# A minibinder interface with putative odorant binding protein 4

A tyrosine surrounded by methionine, leucine, valine and isoleucine marks the site on putative odorant binding protein 4 from Pyraloidea. It offers both an aromatic ring and a hydroxyl group to a binder, here a 94-residue minibinder with three helices. All structures and binding effects described below are computed, and none is measured.

Target sequence: MRYLVQAQTGDEVKQKYLKIIMECLKENPVAPAEIEQMKSGKIPESEQPKCLLACAYRKSGMMDSAGKLSIDGVKQVSQRYFANNPEKLKKSEEFIEACKSVNDEAVSDGDKGCERAALIFKCTVEKAPGFDLI

Starting binder: QNALFALMERLRRLLFGRRRSRRTGEEADNFANPFVLMQAILQLVLEIIDEARRRAARSGRRSAREVHRRALRQLERFYRELQREIEEERRRRQ

The two are predicted to dock like this:
Amino acid sequence: MRYLVQAQTGDEVKQKYLKIIMECLKENPVAPAEIEQMKSGKIPESEQPKCLLACAYRKSGMMDSAGKLSIDGVKQVSQRYFANNPEKLKKSEEFIEACKSVNDEAVSDGDKGCERAALIFKCTVEKAPGFDLI
Amino acid sequence: QNALFALMERLRRLLFGRRRSRRTGEEADNFANPFVLMQAILQLVLEIIDEARRRAARSGRRSAREVHRRALRQLERFYRELQREIEEERRRRQ
């Protein structure tokens, strides 16, 4: 008897992301005022929320060890999440192209990634008008 | 009434609300890319922590860090319950 492994790939990505966010919140707690800002799509000036994002992007493979947006890492996750949906994969690639310039921005924290993660978050919020919601 | 319960149910629906329309083949709650998906889950988690913070703050004696920790423990319990449900569902299908 053969088990179907492919049928739950999108759900695996969602569950992995929740686990990652919970782990990163333990390491990078955010204050109540900072939570309010992030809920509105803004990045607080303090380091903890930025490093929360860097932790999440790095653990998910969407940020590389140099603290940059990982185009290959995002492509791999997109393939798992949008399996057999080339139109969604193409839109995902277009979104990445629109935001990959964050890799060219000057940052002061080297490869720590916290400042660049904030740039990625800001770009995601700005380009989000095309995402499907529940 | 119970705003925290409602937020937890929204998170459950986001995580497992995948369905396929037989007429169009579209799936509900598909996101444009993995960053948007991460953003959506993060926003819900932050709403849950914010609501848990408000409930814990009614006592007036807890620090912001303690409130944060308690909210994370509630999320961890919820996550473990979800994992058990996923395993039970997979076993029923086999």
């Amino acid at each position: 008897m053969r088990y179907l492994v492919q049928a739950q790939t999108g759900d695996e990505v969602k569950q992995k992301y929740l686990k990652i966010i919970m782990e990163c919140l333990k390491e990078n707690p955010v204050a109540p005022a900072e939570i309010e800002q992030m809920k509105s799509g803004k990045i607080p000036e303090s380091e903890q929320p930025k490093c929360l994002l860097a932790c999440a992007y790095r653990k998910s493979g969407m940020m590389d060890s140099a603290g940059k947006l990982s185009i290959d890492g995002v492509k791999q996750v997109s393939q798992r999440y949008f399996a057999n949906n080339p139109e969604k994969l193409k839109k995902s690639e277009e979104f990445i192209e629109a935001c990959k310039s964050v890799n060219d921005e000057a940052v002061s924290d080297g490869d720590k990634g916290c400042e660049r993660a904030a740039l990625i978050f800001k770009c995601t919020v700005e380009k989000a008008p095309g995402f499907d919601l529940i | 009434q119970n705003a925290l319960f409602a937020l937890m149910e929204r998170l459950r629906r986001l995580l497992f609300g995948r369905r396929r329309s037989r007429r169009t083949g579209e799936e509900a709650d598909n996101f444009a890319n993995p960053f948007v998906l991460m953003q959506a889950i993060l926003q819900l988690v932050l709403e849950i922590i914010d609501e848990a913070r408000r409930r814990a703050a009614r006592s007036g004696r807890r620090s912001a860090r303690e409130v944060h920790r308690r909210a994370l423990r509630q999320l961890e319990r919820f996550y473990r319950e979800l994992q058990r449900e996923i395993e039970e569902e997979r076993r029923r299908r086999q």

The tyrosine is the target's Tyr57. In the starting model, binder helix 2 runs from the pocket around it, past the target's Tyr17 and Ile21, toward the target's Ile35. Binder helices 1 and 3 lie along the target helix carrying Lys14, Gln15, Leu18 and Met22. Substitutions always refer to the binder, and each step is made on, and compared with, the best design so far.

## The Tyr57 pocket and its flanks

Step 1 combines P34E, F35M and I49K, and the predicted interaction with the target suffers. Binder Phe35 sits among the target's Tyr57, Met62, Leu69, Val74, Ile120 and Thr124. Methionine gains Phe95 there but loses Ile120 and Thr124. Binder Glu34 hydrogen-bonds to target Ser92, yet brings a charge beside Val74 and Val77, while binder Lys49 keeps target Ile35 and adds Leu25. Poorer pocket filling and a partly buried charge are both plausible costs. The starting design stays.

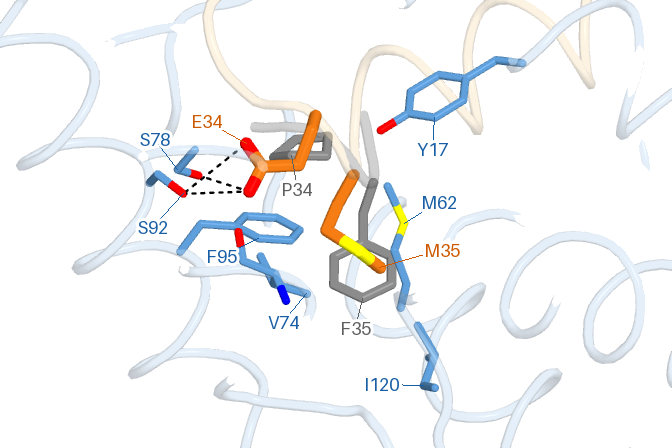
F35M and P34E, with old side chains in gray, new ones in orange, and target residues including Tyr17, Met62, Ser92 and Phe95 in blue. Dashes in these pictures mark polar contacts in a single prediction; some don't hold up in repeat predictions, and the text doesn't count them.

In step 2, once F31I is made, the binder is expected to grip about as tightly as before. Phe31, in the binder's loop before helix 2, touches the target's Tyr81 and Phe131, whereas isoleucine reaches only Tyr81. The salt bridge from binder Asp29 to target Lys14 also disappears, so neither lost contact seems essential. The substitution is not kept.

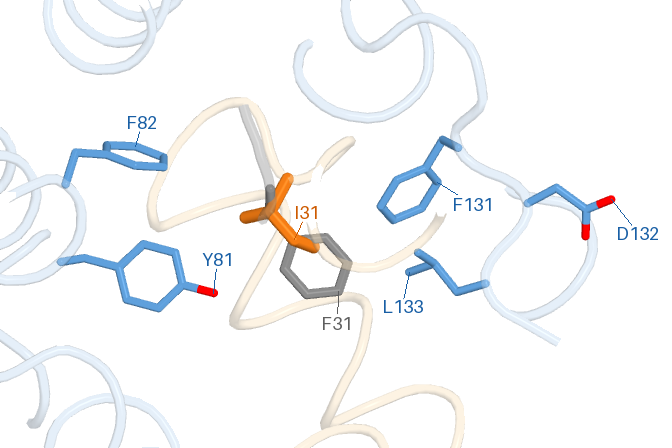
F31I near the target's Tyr81, Phe82 and Phe131.

Step 3 sets Y79H against the best design so far, and predicted binding is equivalent. On binder helix 3, histidine lies against the same target residues as tyrosine: Leu18, Lys19 and Met22. A smaller ring apparently covers this patch adequately, but with nothing gained, tyrosine remains.

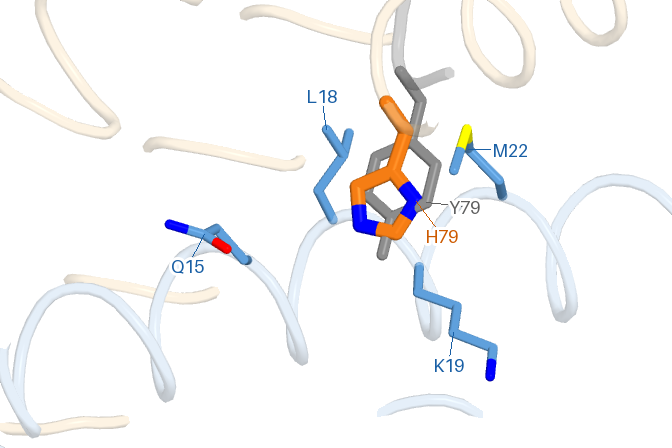
Y79H beside the target's Gln15, Leu18, Lys19 and Met22.

Following F16S, D29Q and I86V in step 4, the binder is predicted to bind about as strongly as before. The smaller side chains at binder positions 16 and 86 give up most of their contact with target Gln15, which binder Leu82 now touches. Binder Gln29 trades the Lys14 salt bridge for contact with target Phe82 and hydrogen bonds involving the backbone at target Tyr81 and Lys88. Gains and losses may cancel, and none of these substitutions is retained.

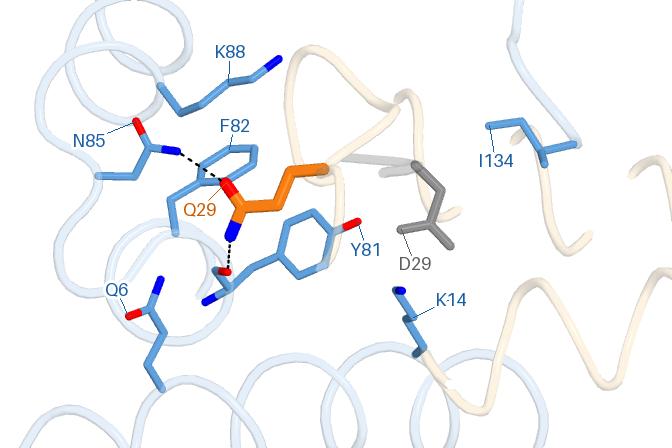
D29Q among the target's Lys14, Tyr81, Phe82 and Lys88.

Step 5 tries F35K, E47L and R53N, and the computed verdict is a large loss. Of the target residues around binder Phe35, lysine keeps only Met62. Further along helix 2, Leu47 still meets target Lys39, while Asn53 merely grazes target Pro32. Replacing a ring with a charged chain in a hydrophobic pocket is the likeliest cause, although it is not tested alone. The set is dropped.

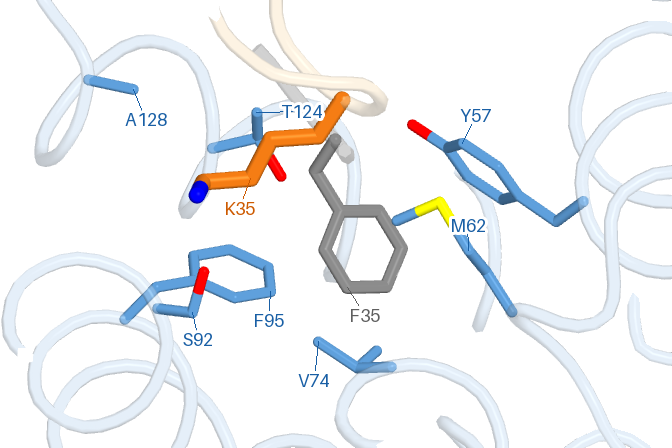
F35K in the pocket formed by the target's Tyr57, Met62, Val74 and Phe95.

## Helix 3 and the first turns of helix 2

Step 6 introduces L82N, and the predicted consequence for complex formation is a gain. Leu82 on binder helix 3 has no lasting target contact, whereas asparagine rests against target Gln15 and hydrogen-bonds to it. Paired amides suit a polar edge, which probably explains the benefit. Elsewhere, binder Phe78 gains contact with target Leu18, and binder His68 loses a hydrogen bond to the backbone of target Leu25. This becomes the best design so far.

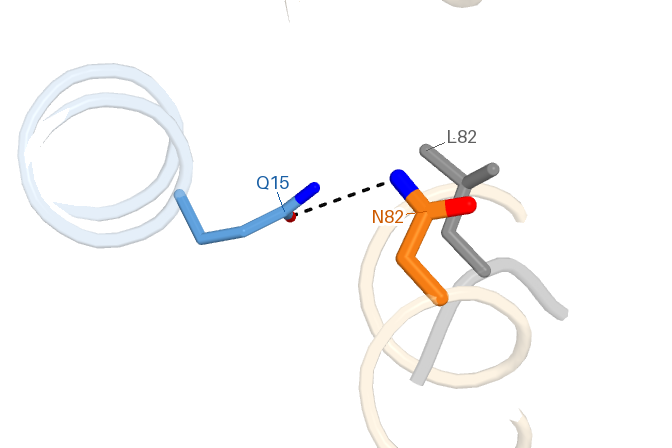
L82N next to the target's Gln15.

Step 7 adds N30W, F31M and Q43T, and the modelled interaction suffers. Binder Trp30 reaches the target's Phe131 and Leu133, while Met31, like the earlier isoleucine, retains only target Tyr81. Binder Thr43 touches target Lys39 and Ile134 but lacks the hydrogen bond that glutamine makes to the Lys39 backbone. The bond from binder Asn82 to target Gln15 is lost too. The added hydrophobic contact may not repay these polar losses, and L82N remains the only substitution kept.

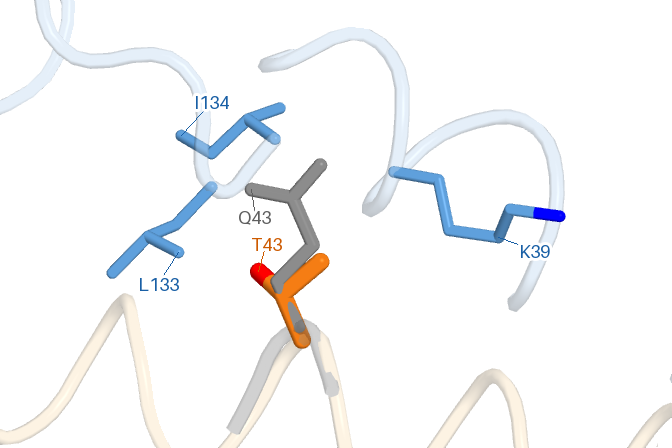
Q43T near the target's Lys39, Leu133 and Ile134.

In step 8, once P34D, L37Y and A40G are made, the binder is expected to grip far more loosely. Binder Asp34 hydrogen-bonds to target Tyr17 but leaves Val74 and Ser78. Binder Tyr37 hydrogen-bonds to target Lys14 but leaves Tyr81, and Gly40 nearly loses target Phe131. The binder's Asn82 bond goes as well. The new polar contacts seem a poor exchange for close nonpolar fit, and glycine may also destabilize the helix. All are discarded.

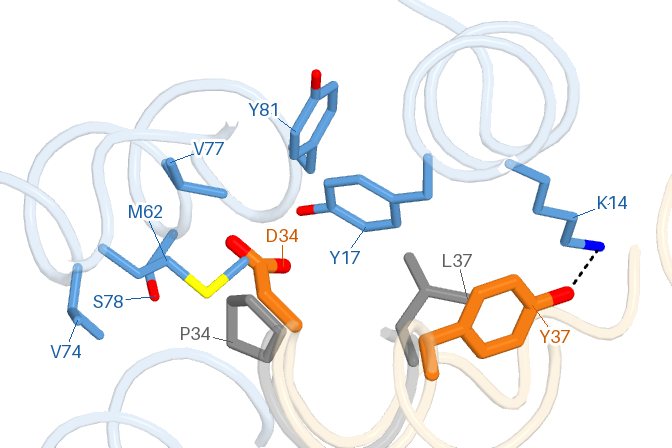
P34D and L37Y with the target's Lys14, Tyr17, Val74 and Tyr81.

Step 9 compares H68N with the best design so far, and predicted binding is weaker. Binder His68 on helix 3 rests against target Pro29, while asparagine finds no stable partner. New contacts from binder Asp29, Gln43 and Arg53 do not compensate. The histidine ring probably supplies reach and surface that the short amide lacks, so it stays.

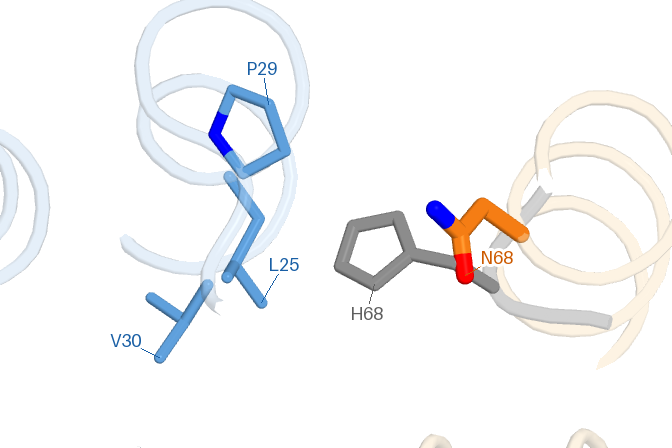
H68N beside the target's Leu25, Pro29 and Val30.

## Along helix 2 and the neighbouring helices

Following R22Y, Q39M and Y79N in step 10, the binder is predicted to bind more weakly. Binder position 22 stays clear of the target with either side chain. Binder Met39 keeps target Phe121 and adds Thr124, Val125 and Phe131. Binder Asn79 holds target Leu18 and Met22 but loses Gln15 and Lys19, and the neighbouring Asn82 loses its hydrogen bond. Since histidine is tolerated at 79, removing the ring altogether may be the cost, though this step cannot isolate it. Nothing is carried forward.

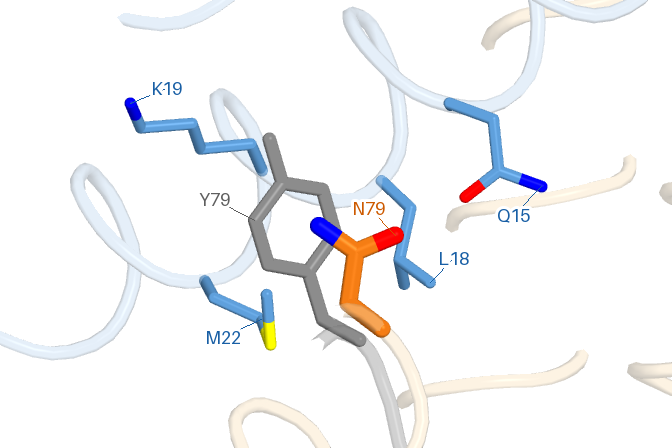
Y79N facing the target's Gln15, Leu18, Lys19 and Met22.

Step 11 tries A40M, L46Y and R93M, and the computed verdict is a loss. Binder position 40 exchanges target Phe131 for Ile134. Binder Tyr46 keeps target Ile35 and Met38 and adds Leu52, while Met93, at the end of helix 3, reaches target Leu4. The binder's Asn82 bond is again absent. The larger side chains on helix 2 may shift its seating, but the contacts offer no clear cause. The set is not kept.

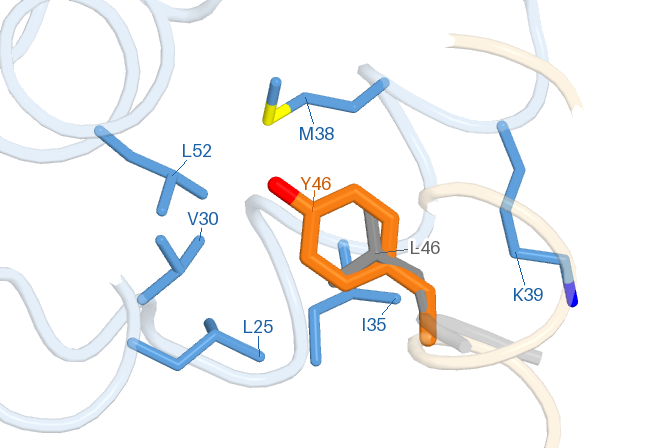
L46Y among the target's Ile35, Met38 and Leu52.

Step 12 brings R18E, Q39E and R53H, and the predicted consequence for complex formation is a gain. Where binder Gln39 only touches target Phe121, glutamate also hydrogen-bonds to the hydroxyl-bearing Tyr57 and Thr124. Binder Arg18 has no regular partner, but Glu18 bonds to the backbone of target Gly10, and binder residues 17 to 19 form backbone hydrogen bonds with target Asp11, despite the like charges of Glu18 and Asp11. Binder His53 keeps target Pro32, and His68 regains its bond to target Leu25. Either new network could account for the improvement. All three substitutions join L82N in the best design so far.

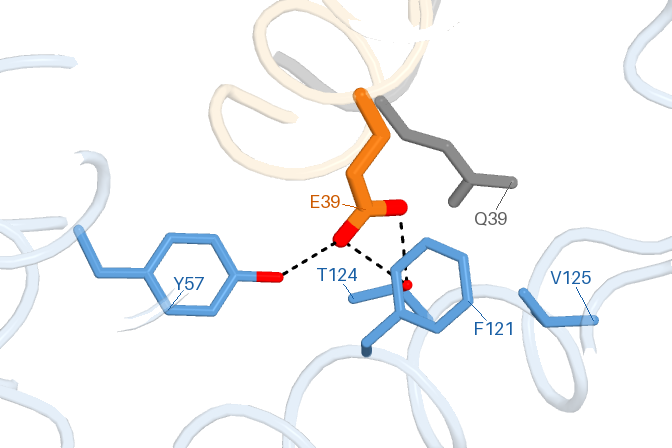
Q39E with the target's Tyr57, Phe121, Thr124 and Val125.

## Helix 1 and the charged margins

Step 13 combines G17E, D29P and E76Y, and the predicted interaction is essentially unaffected. Binder Glu17 keeps the backbone bond to target Asp11 and forms a salt bridge with target Lys14, just as Pro29 gives one up. Binder Tyr76 stays against target Met22 but loses the salt bridge to Lys26. The target's Lys14 may simply have changed partners, and the set is not adopted.

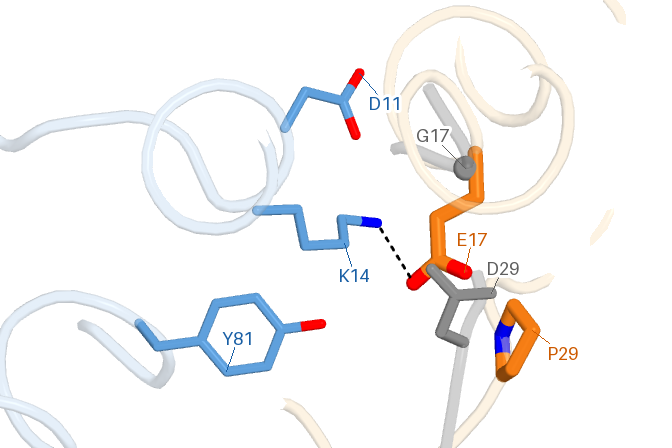
G17E and D29P near the target's Asp11, Lys14 and Tyr81.

In step 14, once L15E is made, the binder is expected to grip more loosely. Leu15 on binder helix 1 lies against the target's Lys14, Gln15 and Leu18, and glutamate holds none of them, even the lysine. Binder Leu11 and Arg12 form new backbone bonds with target Lys14, while residues 17 to 19 lose theirs with Asp11. This suggests that the helix slips without its nonpolar support. Leucine is retained.

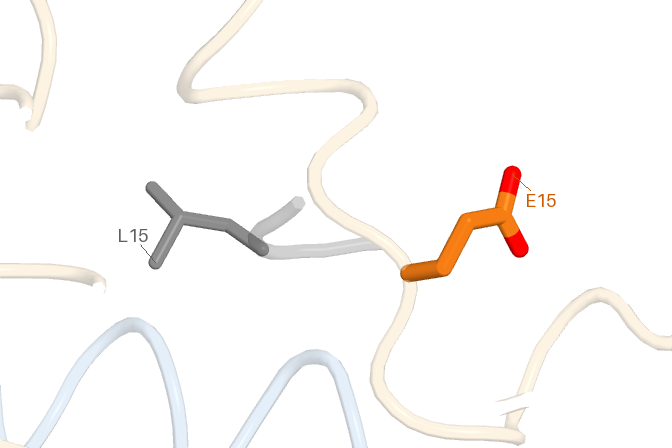
L15E, with the old binder laid onto the new pose and no target residue close enough to be drawn.

Step 15 sets D50T against the best design so far, and predicted binding is equivalent. Asp50 on binder helix 2 touches target Ile35 but sits near the like-charged Glu36. Threonine removes that charge and only brushes both residues, so reduced repulsion may offset reduced contact. Aspartate stays.

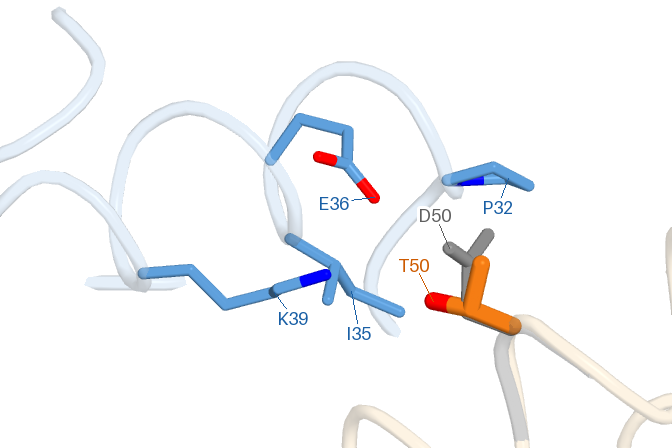
D50T beside the target's Pro32, Ile35, Glu36 and Lys39.

Following L11V in step 16, the binder is predicted to bind far more weakly. Binder Leu11 only skims target Leu18, and valine loses even that, which is too little to explain the effect. Binder Gly17 and Glu18 also lose their backbone bonds to target Asp11. Leucine may help position helix 1, a role that the shorter, beta-branched valine could fill poorly. The substitution is dropped.

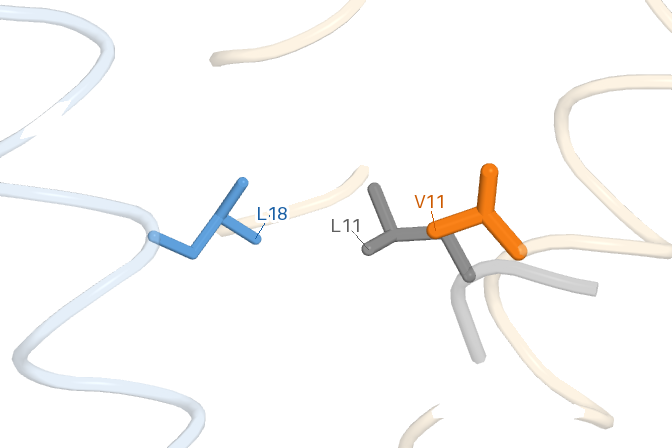
L11V near the target's Leu18.

## The interface as a whole

The best design overall comes from step 12 and carries R18E, Q39E, R53H and L82N. It has a confidently modelled interface and is predicted to bind far better than the starting binder.

Final binder: QNALFALMERLRRLLFGERRSRRTGEEADNFANPFVLMEAILQLVLEIIDEAHRRAARSGRRSAREVHRRALRQLERFYRENQREIEEERRRRQ

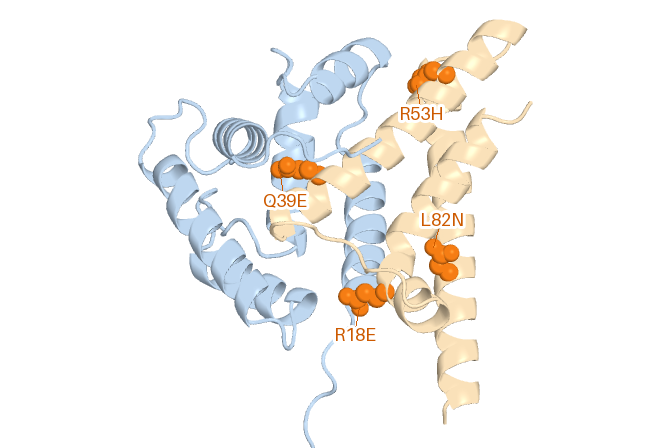
The whole final complex, with the target in pale blue, the binder in pale orange and the side chains that differ from the start as orange spheres.

The predictions favor a nonpolar core on binder helix 2, with Phe35 filling the pocket at the target's Tyr57, Met62 and Val74, flanked by binder Pro34, Leu37 and Ala40. Evidence for these positions comes only from grouped substitutions. Binder Met38, Ile41, Leu42 and Val45 cover target Ile21 but are untested. Single substitutions support leucine at binder positions 11 and 15, and histidine at 68.

Around that core, the predictions favor polar side chains with specific partners: binder Asn82 for target Gln15 and, as a set with His53, Glu39 for target Tyr57 and Thr124 and Glu18 near target Gly10. Binder position 79 accepts either tyrosine or histidine, and positions 31 and 50 allow some variation. They argue against charges at binder positions 15, 34 and 35, against shortening Leu11 or His68, and against adding hydrophobic bulk at the expense of existing hydrogen bonds.